Engineer: The target is an XRE family transcriptional regulator from Pseudomonas: MYISDGVSDRLKEERDRLGLSQTDFGVLGGVSRGTQKAYEQGANSPDLRYLAALERAGVDIQYVLTGVKAFLSKSGIDSAESRILENYRSLSDGDKASVQRLTSALAVSTTN

The starting design is a 94-residue minibinder: SADAAAALMELLLLIALSELEKLLAEGPPTESTVEIFAAMLEVAVRFKKKSPSSKKKFLKRFRRRAEKIYKEFKKRGDNRADKYWKKFQKEIDQ

Computed backbone of the complex, before any changes:
């Protein structure tokens, strides 16, 4: 089993999970829309700089590369969720409040 | 760290832009649409204050997309976002 098997498909899955266009997901990874499209089609292999940028943003790179999610606790928190939580915990109280306002607004929208 | 804070905020700003563009394409703006826009602009001001200079291109593109969204509110005769947009314009250039 080669690491490249399914990487392009799982990359698209992660983008779909976040609800982002190829352009916007490419922004997270520091690449153009065309490069992002080529990665999702399997035409080009993603490089380590791109993958590291996505990991910093909270994309589950372990899943993208291996097809296996790693949970950090019995509560079912995966590595991407843990990254987002770590990033959140690093925020000042004022920044936490702003992030909470936005995430709450987005959550209400998706339930309506 | 500053990189961690910027990464989270950048992700949320992209998600918010995408959601707003989708909502406005699907139907008229609601109170929820306005609240996402207002909260997004607040996060954007904080992101600019904390982000490294390498994020200048992201912020330029963000401002262009946010302005397009605001203009869409105005085209539909919806003024609820006006005060948030005015405050954002004042604060983002400080």
């Amino acid at each position: 089993m080669y690491i490249s098997d399914g990487v392009s498909d799982r990359l698209k899955e992660e983008r779909d999970r976040l609800g982002l266009s190829q352009t916007d997901f490419g922004v997270l990874g520091g690449v153009s829309r065309g490069t992002q499209k080529a990665y999702e089609q399997g035409a080009n292999s993603p490089d380590l700089r791109y993958l590291a940028a996505l990991e910093r943003a909270g994309v589950d790179i372990q899943y993208v590369l291996t097809g296996v999610k790693a949970f950090l606790s019995k509560s079912g928190i995966d590595s991407a969720e843990s990254r987002i939580l770590e990033n959140y915990r690093s925020l000042s109280d004022g920044d936490k409040a702003s992030v909470q306002r936005l995430t709450s607004a987005l959550a209400v929208s998706t339930t309506n | 760290s500053a990189d961690a804070a910027a990464a989270l905020m950048e992700l949320l700003l992209l998600i918010a832009l995408s959601e707003l563009e989708k909502l406005l394409a699907e139907g008229p703006p609601t109170e929820s649409t306005v609240e996402i826009f207002a909260a997004m602009l607040e996060v954007a001001v904080r992101f600019k204050k904390k982000s490294p200079s390498s994020k200048k291109k992201f912020l330029k593109r963000f401002r262009r997309r946010a302005e397009k969204i605001y203009k869409e509110f105005k085209k539909r005769g919806d003024n609820r976002a006006d005060k948030y947009w005015k405050k954002f314009q004042k604060e983002i250039d400080q």

How does it sit?

Analyst: Binder helix 1 lays L8, L11, L12 and L14 across a largely hydrophobic surface that includes target V27, L28, Y88 and V99. Helix 2 follows the target helix from G94 to L106, and helix 3 reaches target D24 and V27. Every structure and binding outcome here is computed rather than measured.

Engineer: The starting design is our parent sequence. In binder helix 3, F58 rests against target V27. Does F58L reduce binding?

Analyst: No, predicted binding holds. Leucine still meets target V27, and binder E10 picks up target L28, so the ring seems dispensable. The parent sequence stays.

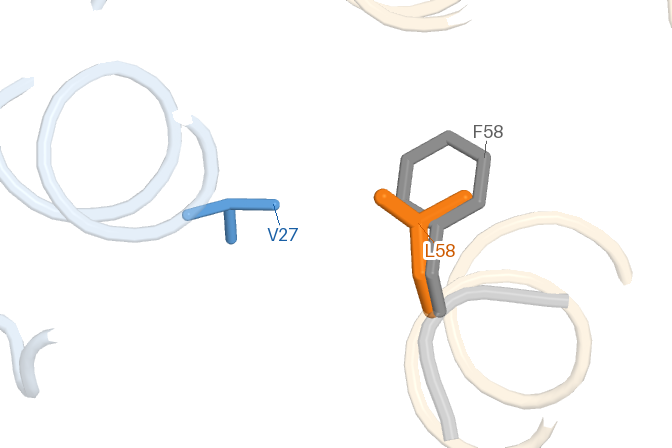
F58L beside target V27, with the old side chain gray, the new one orange and target residues blue. Throughout, dashed lines are the polar contacts of just the one model drawn; the discussion ignores those that don't recur across predictions.

Engineer: Binder L8 lies against target N87 and Y88, while R46 touches target G94, salt-bridges D95 and hydrogen-bonds S98. L8D with R46G: good idea or bad?

Analyst: Bad idea; predicted binding drops sharply, with no dependable placement on the target. Burying a charge or removing arginine's polar contacts could each be responsible.

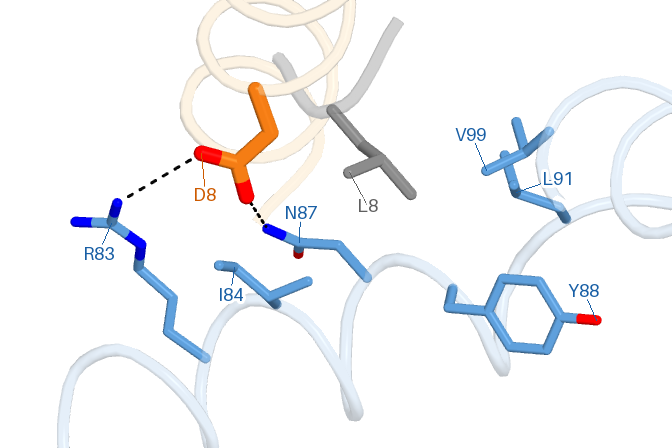
L8D with target I84, N87, Y88 and L91.

Engineer: Binder S18 hydrogen-bonds the backbone of target G19, and E42 engages target S98 and R101. Before I order S18A with E42D, does it hurt binding?

Analyst: No, it's predicted to be essentially neutral, and isn't kept. Alanine only grazes the target, while aspartate keeps the hydrogen bond to target S98 but loses the R101 salt bridge. Binder L11 gains target L18. Neither lost polar contact looks essential.

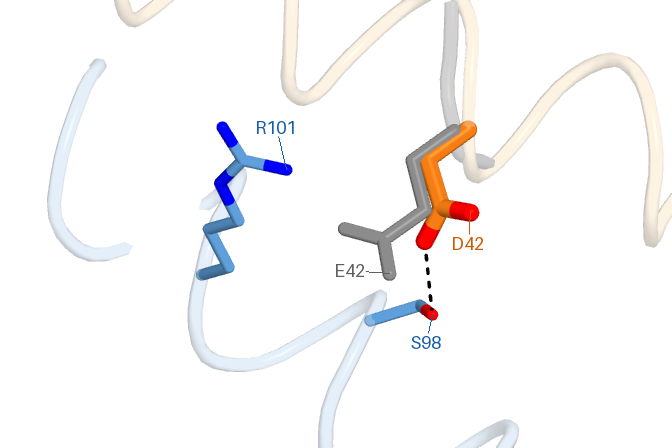
E42D with target S98 and R101.

Engineer: E35, in binder helix 2, also salt-bridges target R101. Does E35N reduce binding?

Analyst: No, modelled binding holds, and the parent sequence stays. Asparagine merely brushes target A105. The bridge is probably expendable because binder E42 also pairs with that arginine.

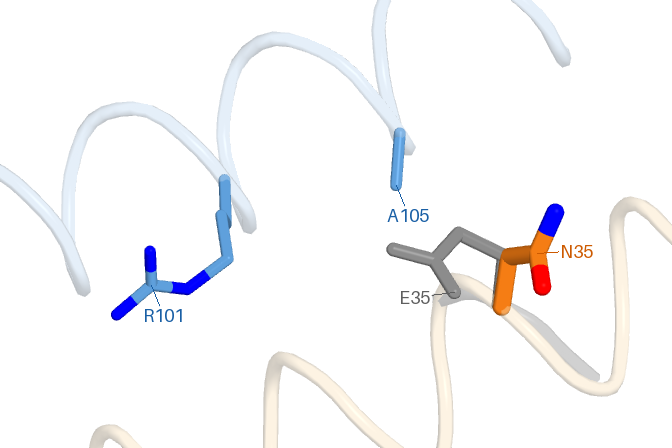
E35N with target R101 and A105.

Engineer: R65, in binder helix 3, salt-bridges target D24. Is R65Q a good idea or a bad one?

Analyst: A bad one; computed binding falls steeply, and the complex becomes uncertain. As a lone mutation, it suggests that this charge pair is an anchor that neutral glutamine cannot replace.

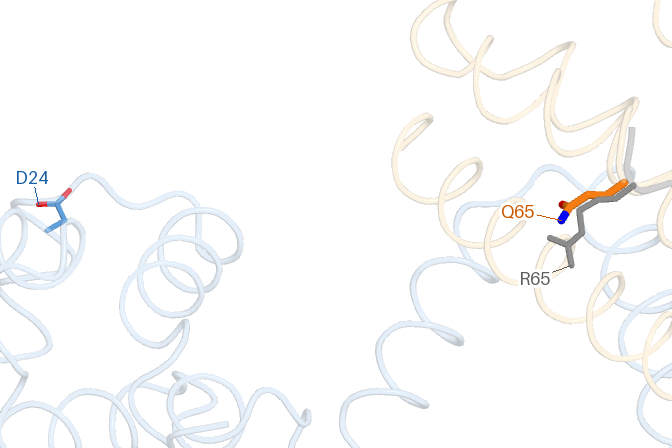
R65Q with target D24.

Engineer: Binder A39 nestles against target R101 and L102, and R46 holds target D95 and S98. Before I order A39N with R46Q, does binding suffer?

Analyst: Yes, severely in the prediction, which gives no reliable arrangement. Asparagine may crowd a tight spot, and glutamine cannot form the salt bridge, but their effects can't be separated.

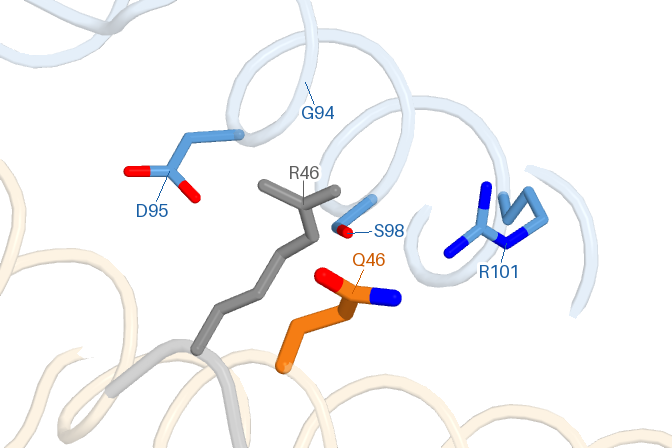
R46Q with target G94, D95, S98 and R101.

Engineer: Binder M9 lies against target D95 and V99. Does M9Y reduce binding when paired with A39D, at the alanine facing target R101 and L102?

Analyst: Yes, predicted binding is greatly reduced, with no trustworthy contacts to read. Tyrosine may be too bulky, or aspartate may be poorly tolerated against hydrophobic target L102.

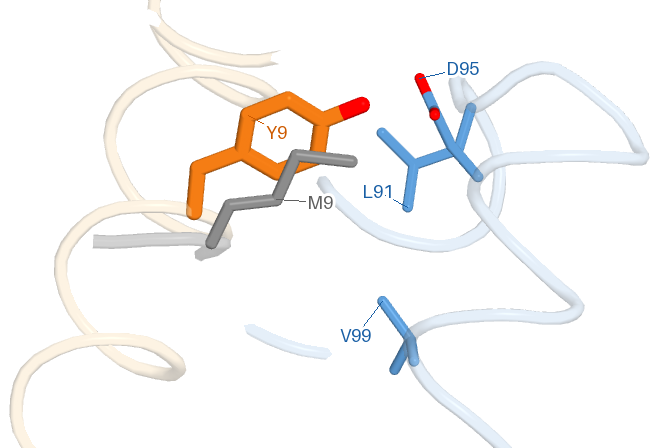
M9Y with target L91, D95 and V99.

Engineer: Binder L12 contacts target V99 and T103, and E35 pairs with target R101. L12K with E35L: good idea or bad?

Analyst: Bad idea; expected binding drops heavily, and the binder has no clear placement. Losing the bridge is tolerated in E35N, so I suspect lysine's charge in a hydrophobic patch, though this candidate doesn't isolate it.

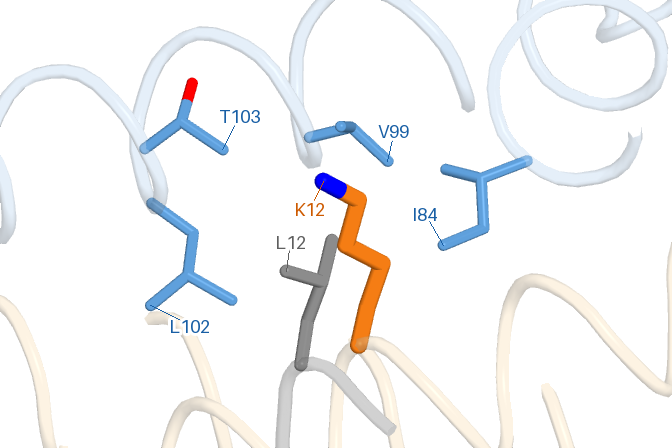
L12K with target I84, V99, L102 and T103.

Engineer: A16, in binder helix 1, touches target L102. Before A16G goes on the order sheet, does it hurt?

Analyst: No, it's modelled as about neutral, and isn't adopted. Glycine just skims target L106, while binder L11 gains target L18. The methyl group apparently contributes little.

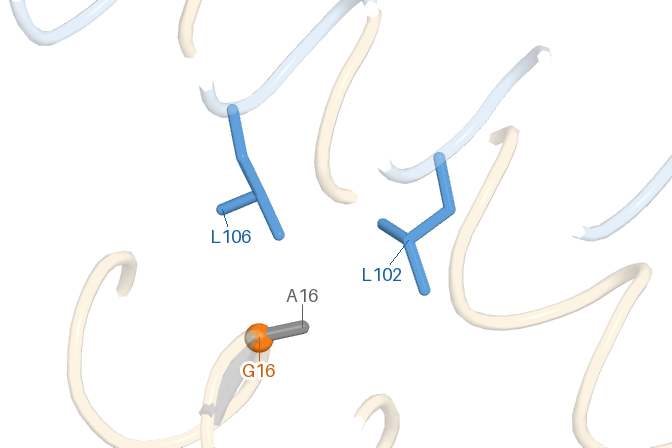
A16G with target L102 and L106.

Engineer: Binder L11 meets target L28, and K50 salt-bridges target D95. Does L11I with K50Y reduce binding?

Analyst: No, predicted binding holds. Isoleucine reaches target L18, L28 and A57, tyrosine hydrogen-bonds target D95, and binder E10 gains target L28. The added packing may offset the lost bridge, or neither may matter much. The parent sequence stays.

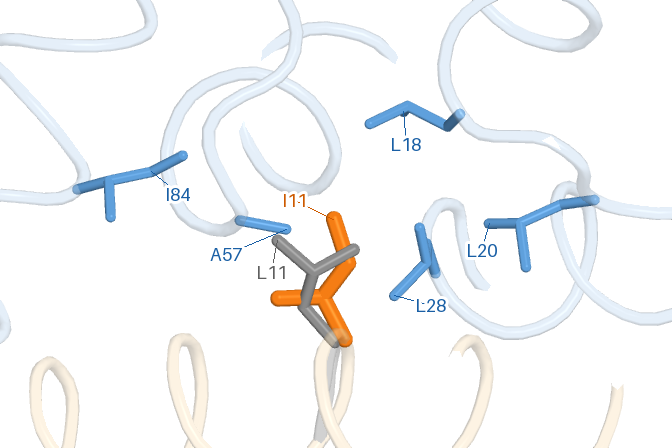
L11I with target L18, L28 and A57.

Engineer: Binder A4 touches target N87, and L14 covers target D24, V27 and L28. A4M with L14E: good idea or bad?

Analyst: Bad idea; computed binding is far weaker, without a credible complex. Glutamate would put negative charge beside target D24 and hydrophobic side chains, a plausible cause, although methionine's bulk could contribute.

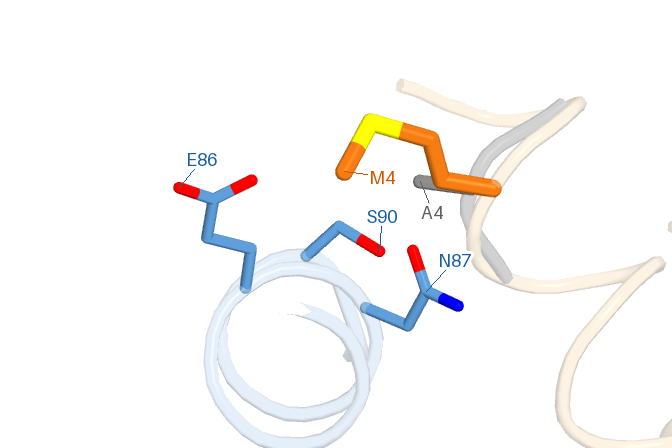
A4M with target E86, N87 and S90.

Engineer: Binder I36 sits on target A105 and L106, and E42 bonds with target S98 and R101. Before I order I36L with E42T, does it hurt?

Analyst: No, it's essentially neutral in the prediction, and isn't kept. Leucine preserves the packing, while threonine hardly reaches its neighbors. Binder L11 gains target L18, and binder S18 switches its hydrogen bond from target G19 to D24. Binder A16 loses target L102, and E19 its bond to target S109. The interface seems to absorb small rearrangements.

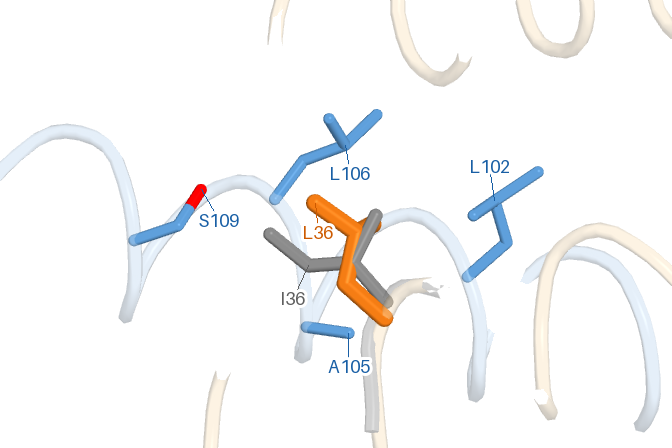
I36L with target L102, A105, L106 and S109.

Engineer: Back to binder S18, bonded to the backbone of target G19. Does S18F reduce binding?

Analyst: Yes, predicted binding falls drastically, leaving the binder's position unresolved. Since alanine is tolerated here, the ring's bulk is a likelier cause than the missing hydrogen bond.

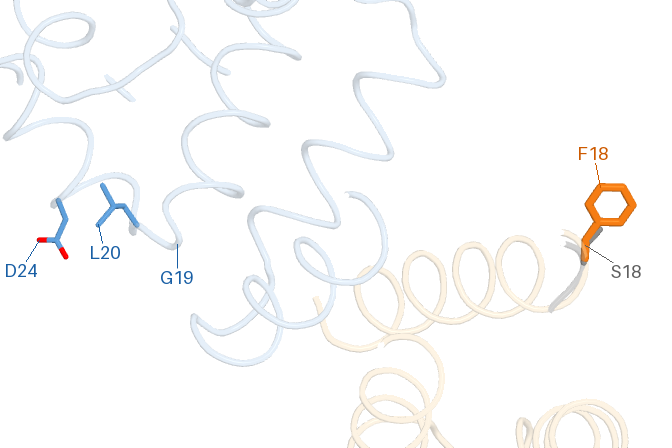
S18F with target G19, L20 and D24.

Engineer: Binder E42 hydrogen-bonds target S98 and salt-bridges R101. E42F: good idea or bad?

Analyst: Bad idea; modelled binding drops. Phenylalanine leans on target S98, and binder R46 loses its hydrogen bond to that serine. Aspartate and threonine give up the bridge without evident cost, so the ring probably interferes with its neighbors.

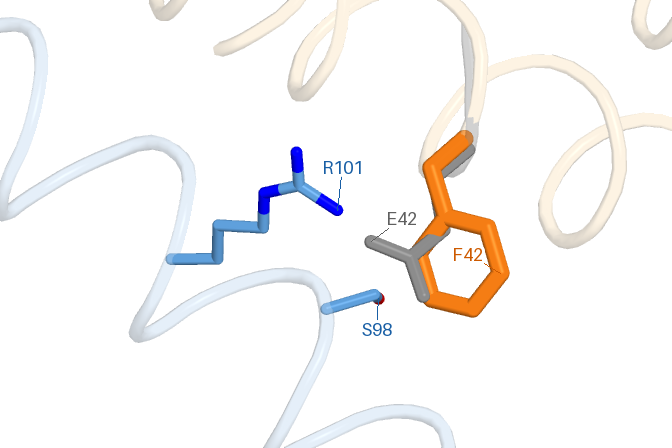
E42F with target S98 and R101.

Engineer: E19, in binder helix 1, lies against target L106 and hydrogen-bonds S109. Before I order E19R, does it hurt binding?

Analyst: No, it's predicted to help a great deal. Arginine keeps both contacts and adds a hydrogen bond to the backbone of target L106. Unlike glutamate, it can donate to a carbonyl near that helix's end, which may explain the gain. This candidate becomes the parent sequence.

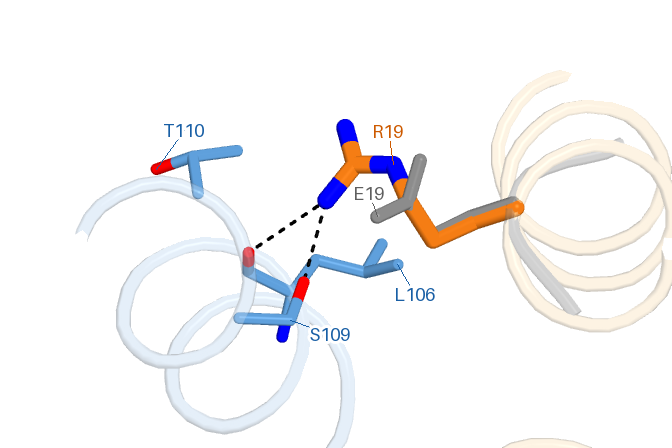
E19R with target L106, S109 and T110.

Engineer: Binder A5 only brushes target S90 and L91, and A16 touches target L102. Does A5V with A16R reduce binding?

Analyst: Yes, expected binding falls far below the new parent sequence, and no convincing complex forms. Arginine probably overfills a space that accepts alanine or glycine, though valine may share the blame.

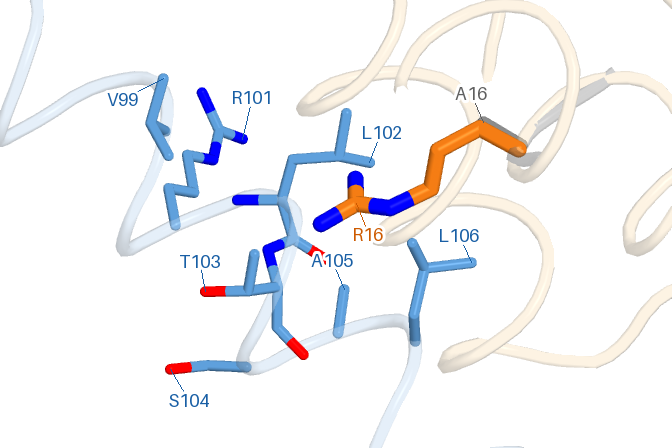
A16R laid onto the parent sequence's pose, with target V99, L102, T103 and L106.

Engineer: Binder L11 meets target L28, and L14 spans target D24, V27 and L28. L11F with L14A: good idea or bad?

Analyst: Bad idea; predicted binding drops. Phenylalanine reaches target L18, L28 and A57, as the tolerated isoleucine does, but alanine makes only faint contact. Binder E21 also comes near the like-charged target D24. Losing L14's packing is the likelier cause, though it isn't isolated.

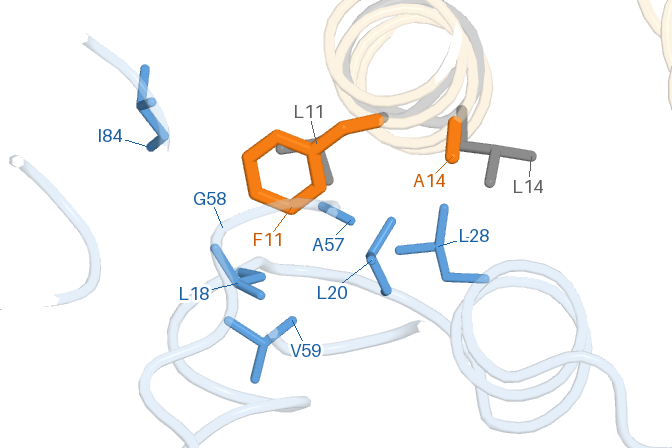
L11F and L14A with target L18, L20, L28 and A57.

Engineer: A4, early in binder helix 1, rests on target N87. Before A4G goes on the order sheet, does it hurt?

Analyst: No, it actually improves computed binding. Glycine's backbone hydrogen-bonds target N87, and binder A7 gains target A57. Removing the methyl may let the helix settle closer. A4G joins E19R in the parent sequence.

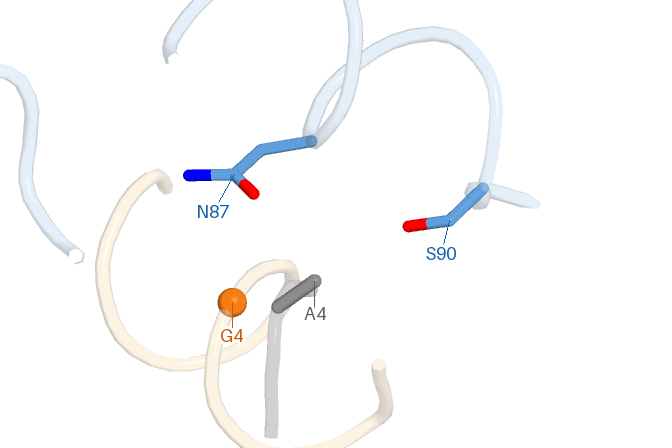
A4G with target N87 and S90.

Engineer: Binder I15 contacts target L106, and K50 salt-bridges target D95. Does I15Q with K50L reduce binding?

Analyst: No, it increases predicted binding, and both mutations carry forward. Glutamine hydrogen-bonds the backbone of target L18 and lies against L20, while binder L11 gains target L18. The new leucine gives up the bridge and scarcely reaches target L91. Glutamine's bond is a plausible contributor, but the gain belongs to the pair.

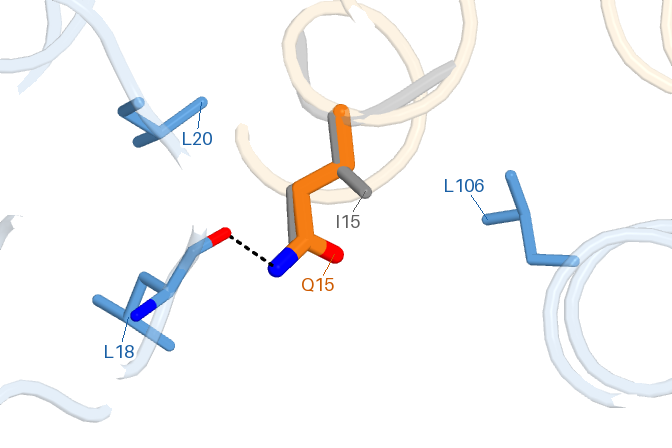
I15Q with target L18, L20 and L106.

Engineer: Which design is best overall?

Analyst: The one carrying A4G, I15Q, E19R and K50L, which has a confidently modelled interface and is predicted to bind far better than the start: SADGAAALMELLLLQALSRLEKLLAEGPPTESTVEIFAAMLEVAVRFKKLSPSSKKKFLKRFRRRAEKIYKEFKKRGDNRADKYWKKFQKEIDQ

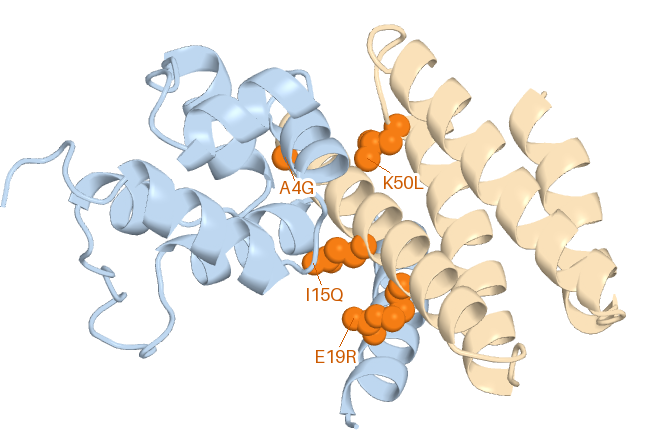
The final complex, with the target pale blue, the binder pale orange and side chains that differ from the start as orange spheres.

Engineer: So what does this target want from a binder?

Analyst: The predictions favor a hydrophobic face on binder helix 1: L8 against target Y88, L12 against target V99, and L11 and L14 around target L28. They favor arginines opposite the target's aspartates, most clearly binder R65 at target D24, and probably R46 at target D95.

They also reward hydrogen bonds involving backbone: binder R19 to target L106, binder G4 to target N87, and possibly binder Q15 to target L18, seen only alongside K50L. Binder positions 35 and 50 can do without their salt bridges, and leucine serves at 36 and 58.

The predictions disfavor aromatic bulk at binder positions 18 and 42. Less certainly, because the evidence comes from paired mutations, they favor keeping 16 and 39 small, keeping a full-sized hydrophobic side chain at 14, and avoiding charge at 8, 12 and 14.